Target, a YCII-related domain-containing protein from Bacteria: MKYFVVQMTCNEGRAQDVMIYAGEHIKWMLENIPKKMFIAAGPFINEKGEYDDGLCIVRAESREALEEILKTDPFYIRGIRNFTVREWDYHVDEGGYRIDFPPHLAEAWGVTPTPTKERIA

Starting binder, a 63-residue minibinder: NESDEEKARLQREFWERMFALMGEAIEYLLDNEYGEETEDYIDEVVEKINKASEEYAKEINKQ

Computed backbone of the complex, before any changes:
């Protein structure tokens, strides 16, 4: 399983459609909840305090598998929002940190990384 | 101005309502096996969201 950052951007002129078709989008998300794909999700907040585009942190087998699912989102199908996918090497959260230090950097820097499983129980 | 602030408030209230419905639904779905009952529950949640969308659209049109 790999981690990904998905940024969903509202296409020009489609902001009201996000509000109108929200039910279809949320149905899609809820139908995918049993796959335990979504780790975190929510809108961005712009400098005026308004909700804006969306961000998801997701877990999937591959970029290709994730993109196949994302293309079934009604927002994508209707052309309301587009998405970008970036693989994310997740190391730190509230429970601690996970660092898989590259062996050659660990040796060069004299660092002994703490195993991720022991930090994220 | 006041019109822009009111539109931002209405949008925020819609999203907060929607997120509350989502959070409740996610908790339910994580505790139950997916099937006909969970699909019916999802449809009920979506109906509430659609109603919130209609209320938002109505309020925005008063601007």
């Amino acid at each position: 399983m790999k981690y990904f950052v998905v940024q969903m951007t509202c296409n020009e002129g489609r902001a009201q459609d996000v509000m109108i078709y929200a039910g279809e989008h949320i149905k899609w998300m809820l139908e995918n909840i049993p796959k335990k794909m979504f780790i975190a999700a929510g809108p961005f907040i712009n400098e005026k305090g308004e909700y804006d585009d969306g961000l998801c942190i997701v877990r999937a087998e591959s970029r290709e598998a994730l993109e196949e699912i994302l293309k079934t989102d009604p927002f994508y199908i209707r052309g309301i929002r587009n998405f970008t996918v970036r693989e994310w090497d997740y190391h730190v959260d509230e429970g601690g940190y996970r660092i898989d230090f590259p062996p050659h950097l660990a040796e060069a820097w004299g660092v002994t990384p703490t195993p991720t499983k022991e930090r994220i129980a | 101005n006041e019109s822009d602030e009111e539109k931002a408030r209405l949008q925020r209230e819609f999203w907060e309502r929607m997120f509350a419905l989502m959070g409740e639904a996610i908790e339910y779905l994580l505790d139950n096996e997916y099937g006909e009952e969970t699909e019916d529950y999802i449809d009920e949640v979506v109906e509430k969201i659609n109603k919130a969308s209609e209320e938002y659209a109505k309020e925005i049109n008063k601007q």

The site lies mostly on the target's helices, between Q16 and P34, with P43, G49, E50 and Y51 added from its strands. It is largely greasy (V18, M19, I20, A22, I26, M29, L30, I33), with charged K27 and E31 among those residues. The binder covers it with two helices. In the starting model, helix 1 placed F14, W15, M18, F19, M22, A25, I26, L29 and L30 against the target, while helix 2 added I42, D43, V46, I49, S53 and Y56. The binder's D43 formed a salt bridge with the target's K27. Nothing here was tested in the lab: the structures, like every effect on binding, are a model's predictions.

## V46->Y

V46, on the binder's helix 2, lay against the target's G23 and K27. The change swapped a small aliphatic side chain for a large aromatic one. Computed binding stayed about level, so the starting design remained the current lead. Y46 kept both neighbors and added the target's E24, while the binder's L30 lost its contact with I33. The modest gain and loss may have offset each other.

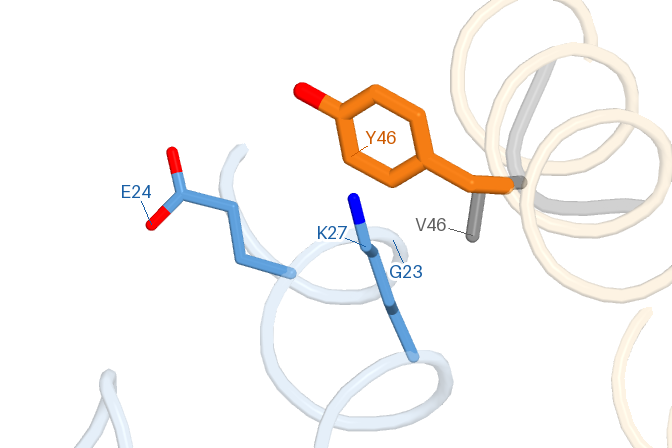
V46->Y in close-up, with the old side chain in gray, the new one in orange and the target's G23, E24 and K27 in blue. In every panel, a dashed line is a polar contact in that particular model; only those that persist from model to model count as bonds in the text.

## R12->Y/W15->G

Both positions are on helix 1. W15 packed against the target's V18, M19 and Y51; R12 made only marginal contact with G49 and Y51. The variant was predicted to bind more weakly than the current lead, which stayed in place. G15 retained only a slight contact with Y51, and Y12 did no better. The likely reason is the loss of the large tryptophan surface from a greasy patch, though the two changes were not separated.

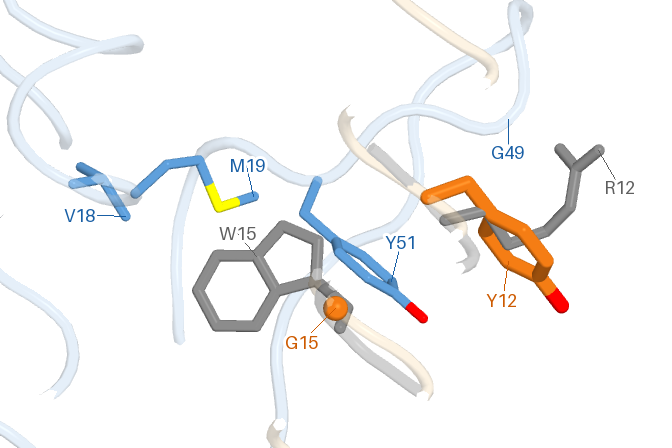
R12->Y and W15->G beside the target's V18, M19, G49 and Y51.

## M22->F

M22, in the middle of helix 1, sat against the target's I26 and M29. Here a flexible, greasy side chain gave way to an aromatic ring. The variant came out ahead in the prediction and became the current lead. F22 held both earlier contacts and reached L30 as well, although the binder's L30 and I42 each lost one contact elsewhere. A bulky, nonpolar ring probably suits this greasy stretch of the target.

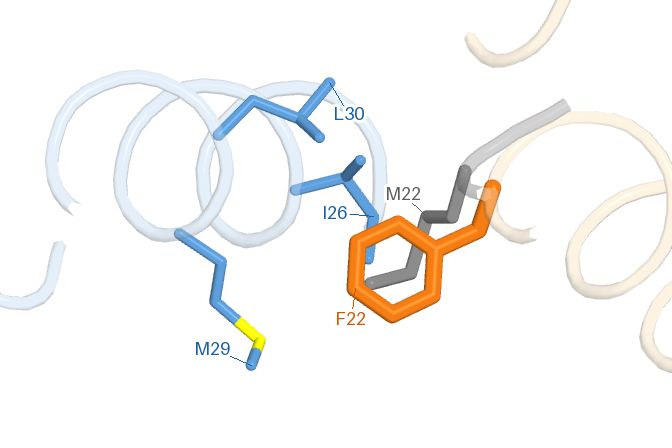
M22->F beside the target's I26, M29 and L30.

## F14->S/W15->Y/Y34->K

F14 packed on the target's M19 and A22, W15 on V18, M19 and Y51, and Y34, in the loop between the binder's helices, on P34. With all three changed, the variant was less likely to bind than the current lead, by the model, and was not kept. S14 just grazed M19, and Y15 lost V18. New polar contacts did appear: the side chain of K34 hydrogen-bonded to the backbone of the target's E31, and the binder's Q11 and E16 bonded to Y51. They apparently did not make up for the lost greasy surface, but no single change can be blamed.

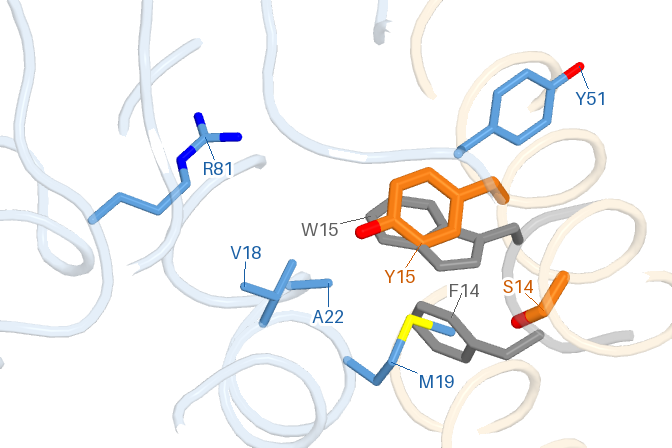
F14->S and W15->Y beside the target's V18, M19, A22, Y51 and R81.

## E6->I/M18->V/Y34->E

E6, near the start of helix 1, had no steady contact with the target. M18 packed on the target's I26, and Y34 on P34. This variant was expected to be a stronger binder than the current lead, and took its place. V18 still met I26, E34 still met P34, and I6 remained without a partner. The binder's W15 also gained contact with A22, which may have helped. How much each change contributed is unknown.

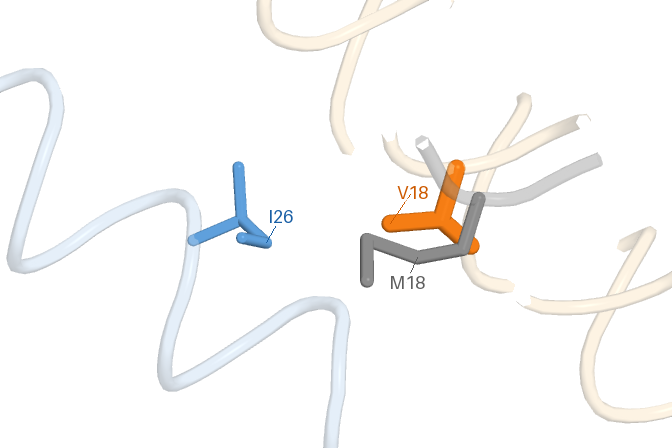
M18->V beside the target's I26.

## Q11->K/E16->D/V46->Q/N50->D

Q11 packed on the target's M19, and V46 on G23 and K27. N50 was only marginally in touch with G23, and E16 had no steady partner. Computed binding went up, and all four changes were carried forward in the new lead. K11 and Q46 kept their predecessors' contacts, while D16 came just within reach of Y51. The binder's I42 gained K27 and its V45 gained L30. The contacts hardly account for the improvement, and the four changes cannot be ranked.

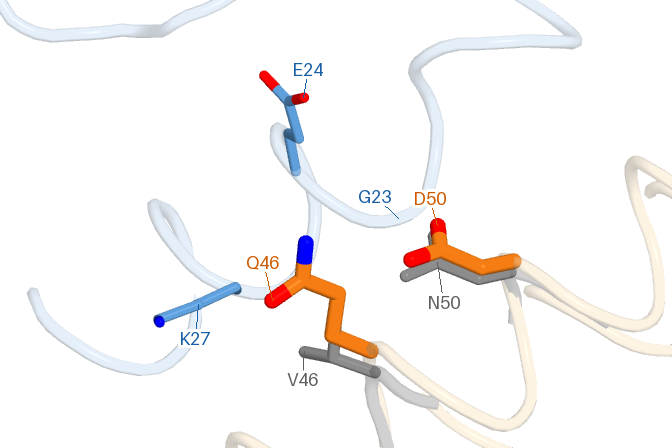
V46->Q and N50->D beside the target's G23, E24 and K27.

## F22->G/I26->L/D50->Y

F22 was packed against the target's I26, M29 and L30. The binder's own I26 lightly touched L30 and I33, and D50 lightly touched G23. Against the current lead, this variant fell far behind in the prediction and was dropped. G22 left only faint contacts with I26 and L30, L26 kept a faint one with L30, and Y50 had none that lasted. Removing the whole ring at position 22 probably opened a gap in the greasy interface, though the other two changes may have added to the loss.

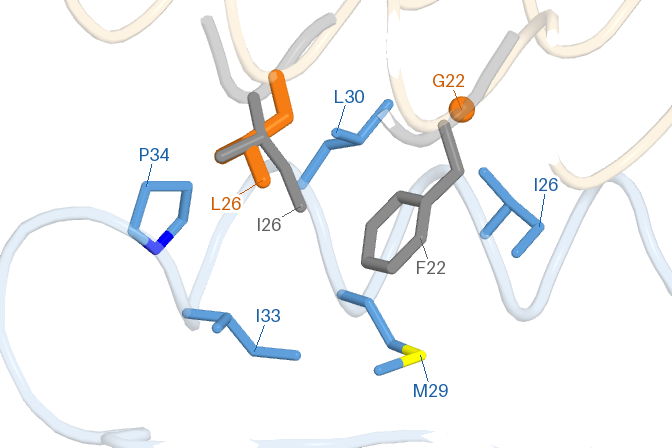
F22->G and I26->L beside the target's I26, M29, L30, I33 and P34.

## E34->I/V45->L

E34 rested on the target's P34 from the loop, and V45, on helix 2, packed on L30. The variant was predicted to bind more weakly, leaving the current lead unchanged. I34 still packed on P34, but L45 only skimmed the target's I26 and L30, even as the binder's I26 gained contact with L30. The longer leucine may have fitted less well than valine, but the contacts do not settle it.

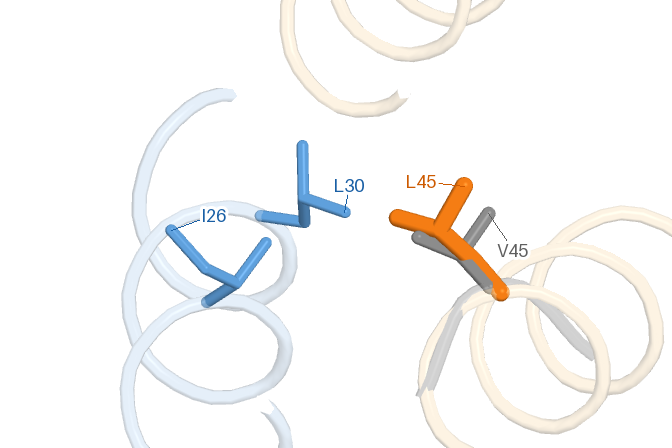
V45->L beside the target's I26 and L30, with the old binder laid onto the new pose.

## V18->E/Q46->K

V18 packed on the target's I26, and Q46 on G23 and K27. Each change put a charged side chain at a contact position. By the model, the variant was much less likely to bind than the current lead, which was retained. K46 did form a salt bridge with the target's E31, but E18 made only weak contact with G23 and I26. The binder also shifted on the target, and its F19 lost Y51. A negative charge facing greasy I26 is a plausible cause, though the shift blurs the role of each change.

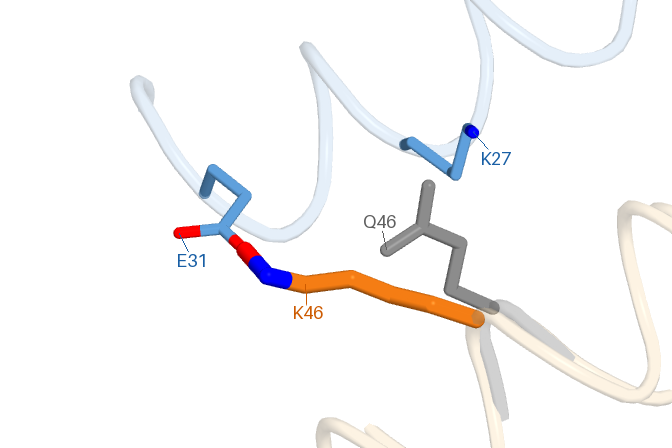
Q46->K beside the target's K27 and E31, with the old binder laid onto the new pose.

## V18->F/F22->V/Y56->Q

V18 met the target's I26, F22 met I26, M29 and L30, and Y56, late in helix 2, met M19. The variant came out behind the current lead in the prediction and went no further. F18 gained A22, but V22 kept only I26 of its three partners, and the binder's W15 lost A22. Q56 still packed on M19. Moving the aromatic bulk from 22 to 18 probably cost more contact than it gained, with any effect of Y56->Q unresolved.

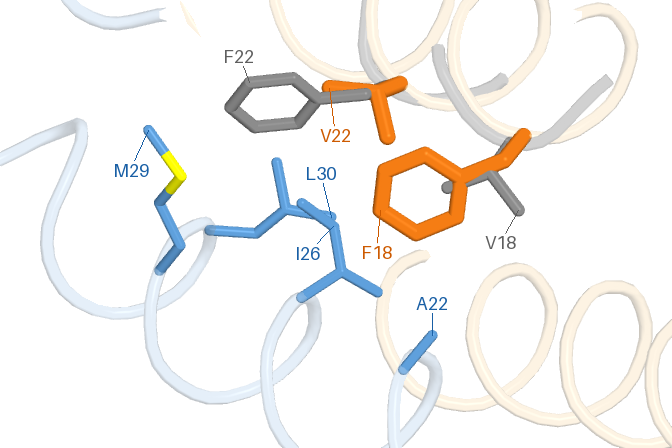
V18->F and F22->V beside the target's A22, I26, M29 and L30.

## F19->I/E34->D/I49->Y/S53->Q

F19 packed on the target's P43 and Y51, E34 on P34, and I49 on A22, G23 and I26. S53 hydrogen-bonded through its side chain to the backbone of M19 and packed on I20. Computed binding dropped sharply, and the current lead stood. I19 kept both its partners, and the side chain of Y49 bonded to the backbone of M19 and I20, but D34 and Q53 lost steady contact. The pose shifted too, and the binder's V18 lost I26. Larger side chains at 49 and 53 may have crowded helix 2, though four changes at once leave this open.

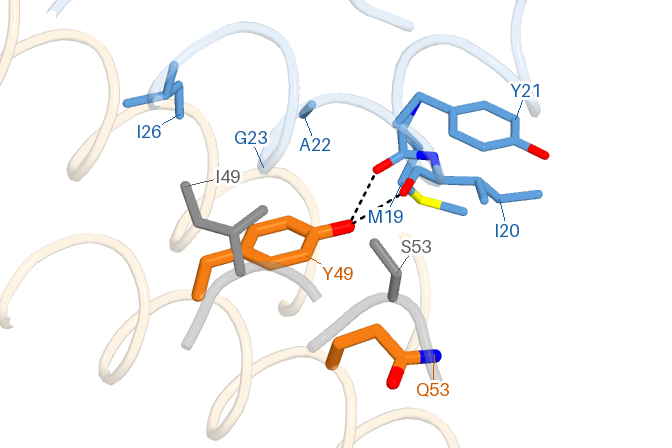
I49->Y and S53->Q beside the target's M19, I20, Y21, A22, G23 and I26.

## L29->I/A57->F

L29, late in helix 1, packed on the target's L30. A57, near the end of helix 2, had no steady contact. This variant was predicted to bind more tightly than the current lead, and replaced it. I29 touched I33 and P34 as well as L30, while F57 packed on Q16, M19 and I20. Both changes added nonpolar contact, a likely reason for the gain, but their shares are unknown.

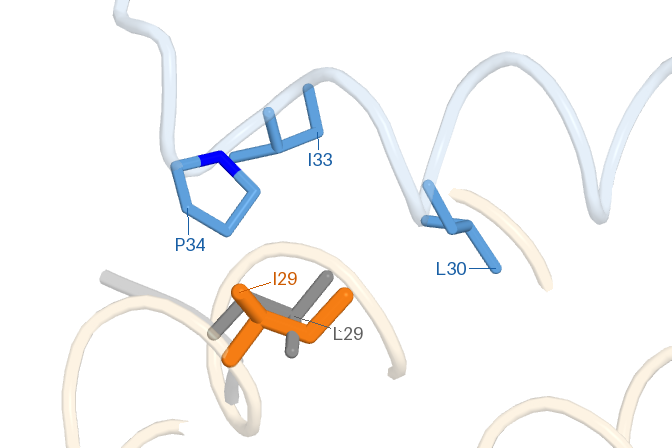
L29->I beside the target's L30, I33 and P34.

## R12->F/F22->Y/F57->W

R12 now hydrogen-bonded through its side chain to the backbone of the target's G49. F22 packed on I26, M29 and L30, and F57 on Q16, M19 and I20. The variant was expected to be a far weaker binder than the current lead, which was kept. F12 found no steady partner, and W57 lost M19. Y22 held all three contacts, so contact alone does not explain the size of the drop; its added hydroxyl in a greasy setting may have contributed.

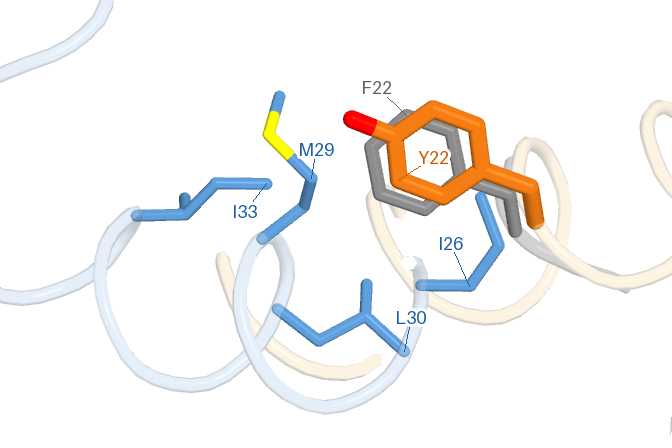
F22->Y beside the target's I26, M29, L30 and I33.

## Q46->A

Q46 packed on the target's G23 and K27, and this change cut it back to a methyl group. The prediction put the variant about even with the current lead, which was left as it was. A46 still touched K27 but no longer G23. The longer polar side chain apparently added little here.

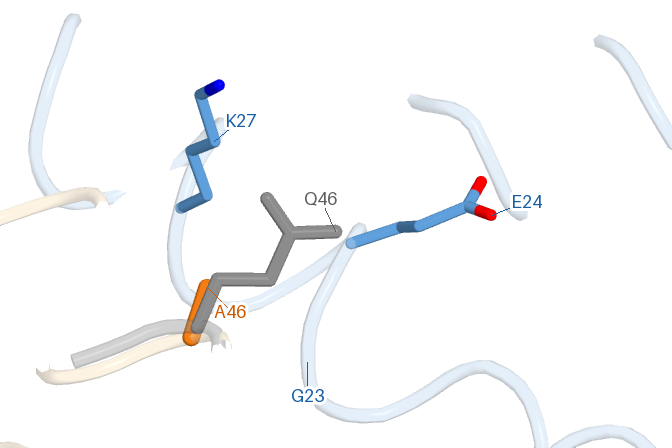
Q46->A beside the target's G23, E24 and K27.

## E34->S

E34 packed on the target's P34 from the loop. The change removed its charge and much of its length. Predicted binding was essentially unchanged, so the current lead kept its glutamate. S34 made only slight contact with P34, which suggests that this contact carried little weight.

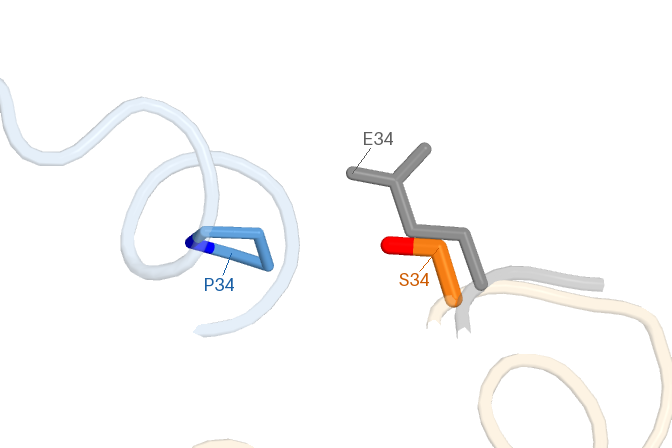
E34->S beside the target's P34.

## G23->D/E34->F/Q46->A/F57->L

The binder's own G23 had no steady contact. E34 packed on the target's P34, Q46 on G23 and K27, and F57 on Q16, M19 and I20. The variant was predicted to bind more weakly than the current lead, and was set aside. D23 still touched nothing steadily, F34 stayed on P34, and A46 kept K27. L57 lost M19, and the binder's I29 lost P34. Since Q46->A alone had made little difference, the cause more likely lies among the other three, perhaps in the lost ring at 57.

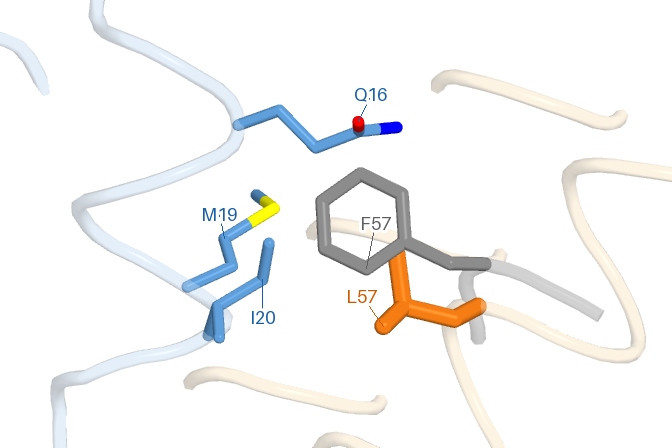
F57->L beside the target's Q16, M19 and I20.

## R12->Q/I29->R/D43->N

R12 hydrogen-bonded to the backbone of the target's G49, I29 packed on L30, I33 and P34, and D43 formed a salt bridge with K27. Computed binding went down, and the current lead held. Q12 made only slight contact with G49 and Y51. The side chain of R29 bonded to the backbone of L30 while still packing on I33 and P34, and N43 kept a hydrogen bond to K27 without the charge pairing. Losing that pairing and putting a charge at greasy position 29 are both plausible reasons.

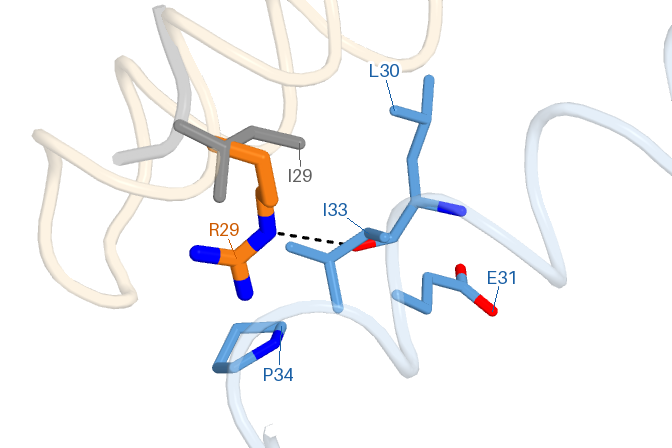
I29->R beside the target's L30, E31, I33 and P34.

## The final design

The variant that introduced L29->I/A57->F remained the overall best, and was predicted to bind far more tightly than the starting design.

Final binder: NESDEIKARLKREFWDRVFALFGEAIEYILDNEEGEETEDYIDEVQEKIDKASEEYFKEINKQ

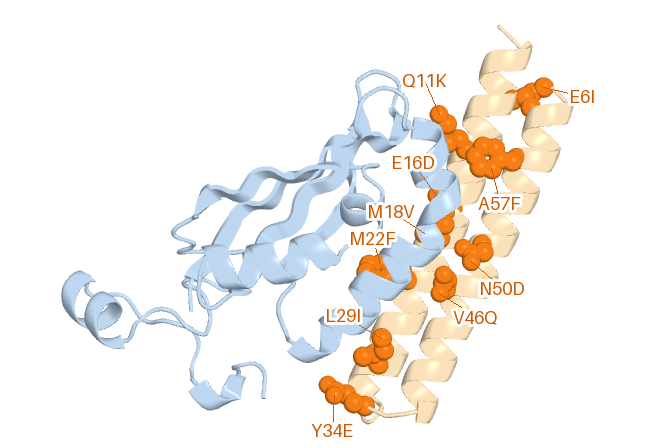
The whole final complex, with the target in pale blue, the binder in pale orange and the side chains that differ from the start as orange spheres.

## What this target wants from a binder

The predictions favor a broad, greasy face on helix 1. Position 22 has the clearest support: phenylalanine beat methionine in a change made alone, while glycine, valine and tyrosine all appeared in weaker variants. Large aromatics at 14, 15 and 19 also look worth keeping, as every variant that replaced one fell behind, always with other changes present. Valine served well at 18, where glutamate and phenylalanine came with losses. Isoleucine is favored at 29 over arginine, and perhaps over leucine.

On helix 2, the predictions favor isoleucine at 49, small serine at 53 and phenylalanine at 57, though no change at these positions was tried alone. Keeping R12 near G49 and an acidic D43 opposite K27 also seems prudent, with the same caution.

Positions 34 and 46 are more forgiving. Serine matched glutamate at 34, while tyrosine matched valine and alanine matched glutamine at 46, so both can probably be chosen for other needs, such as solubility. Best avoided are charges facing the target's I26, L30 and I33, and the loss of large side chains from the middle of helix 1. New hydrogen bonds or salt bridges did not rescue the variants that lost greasy contact.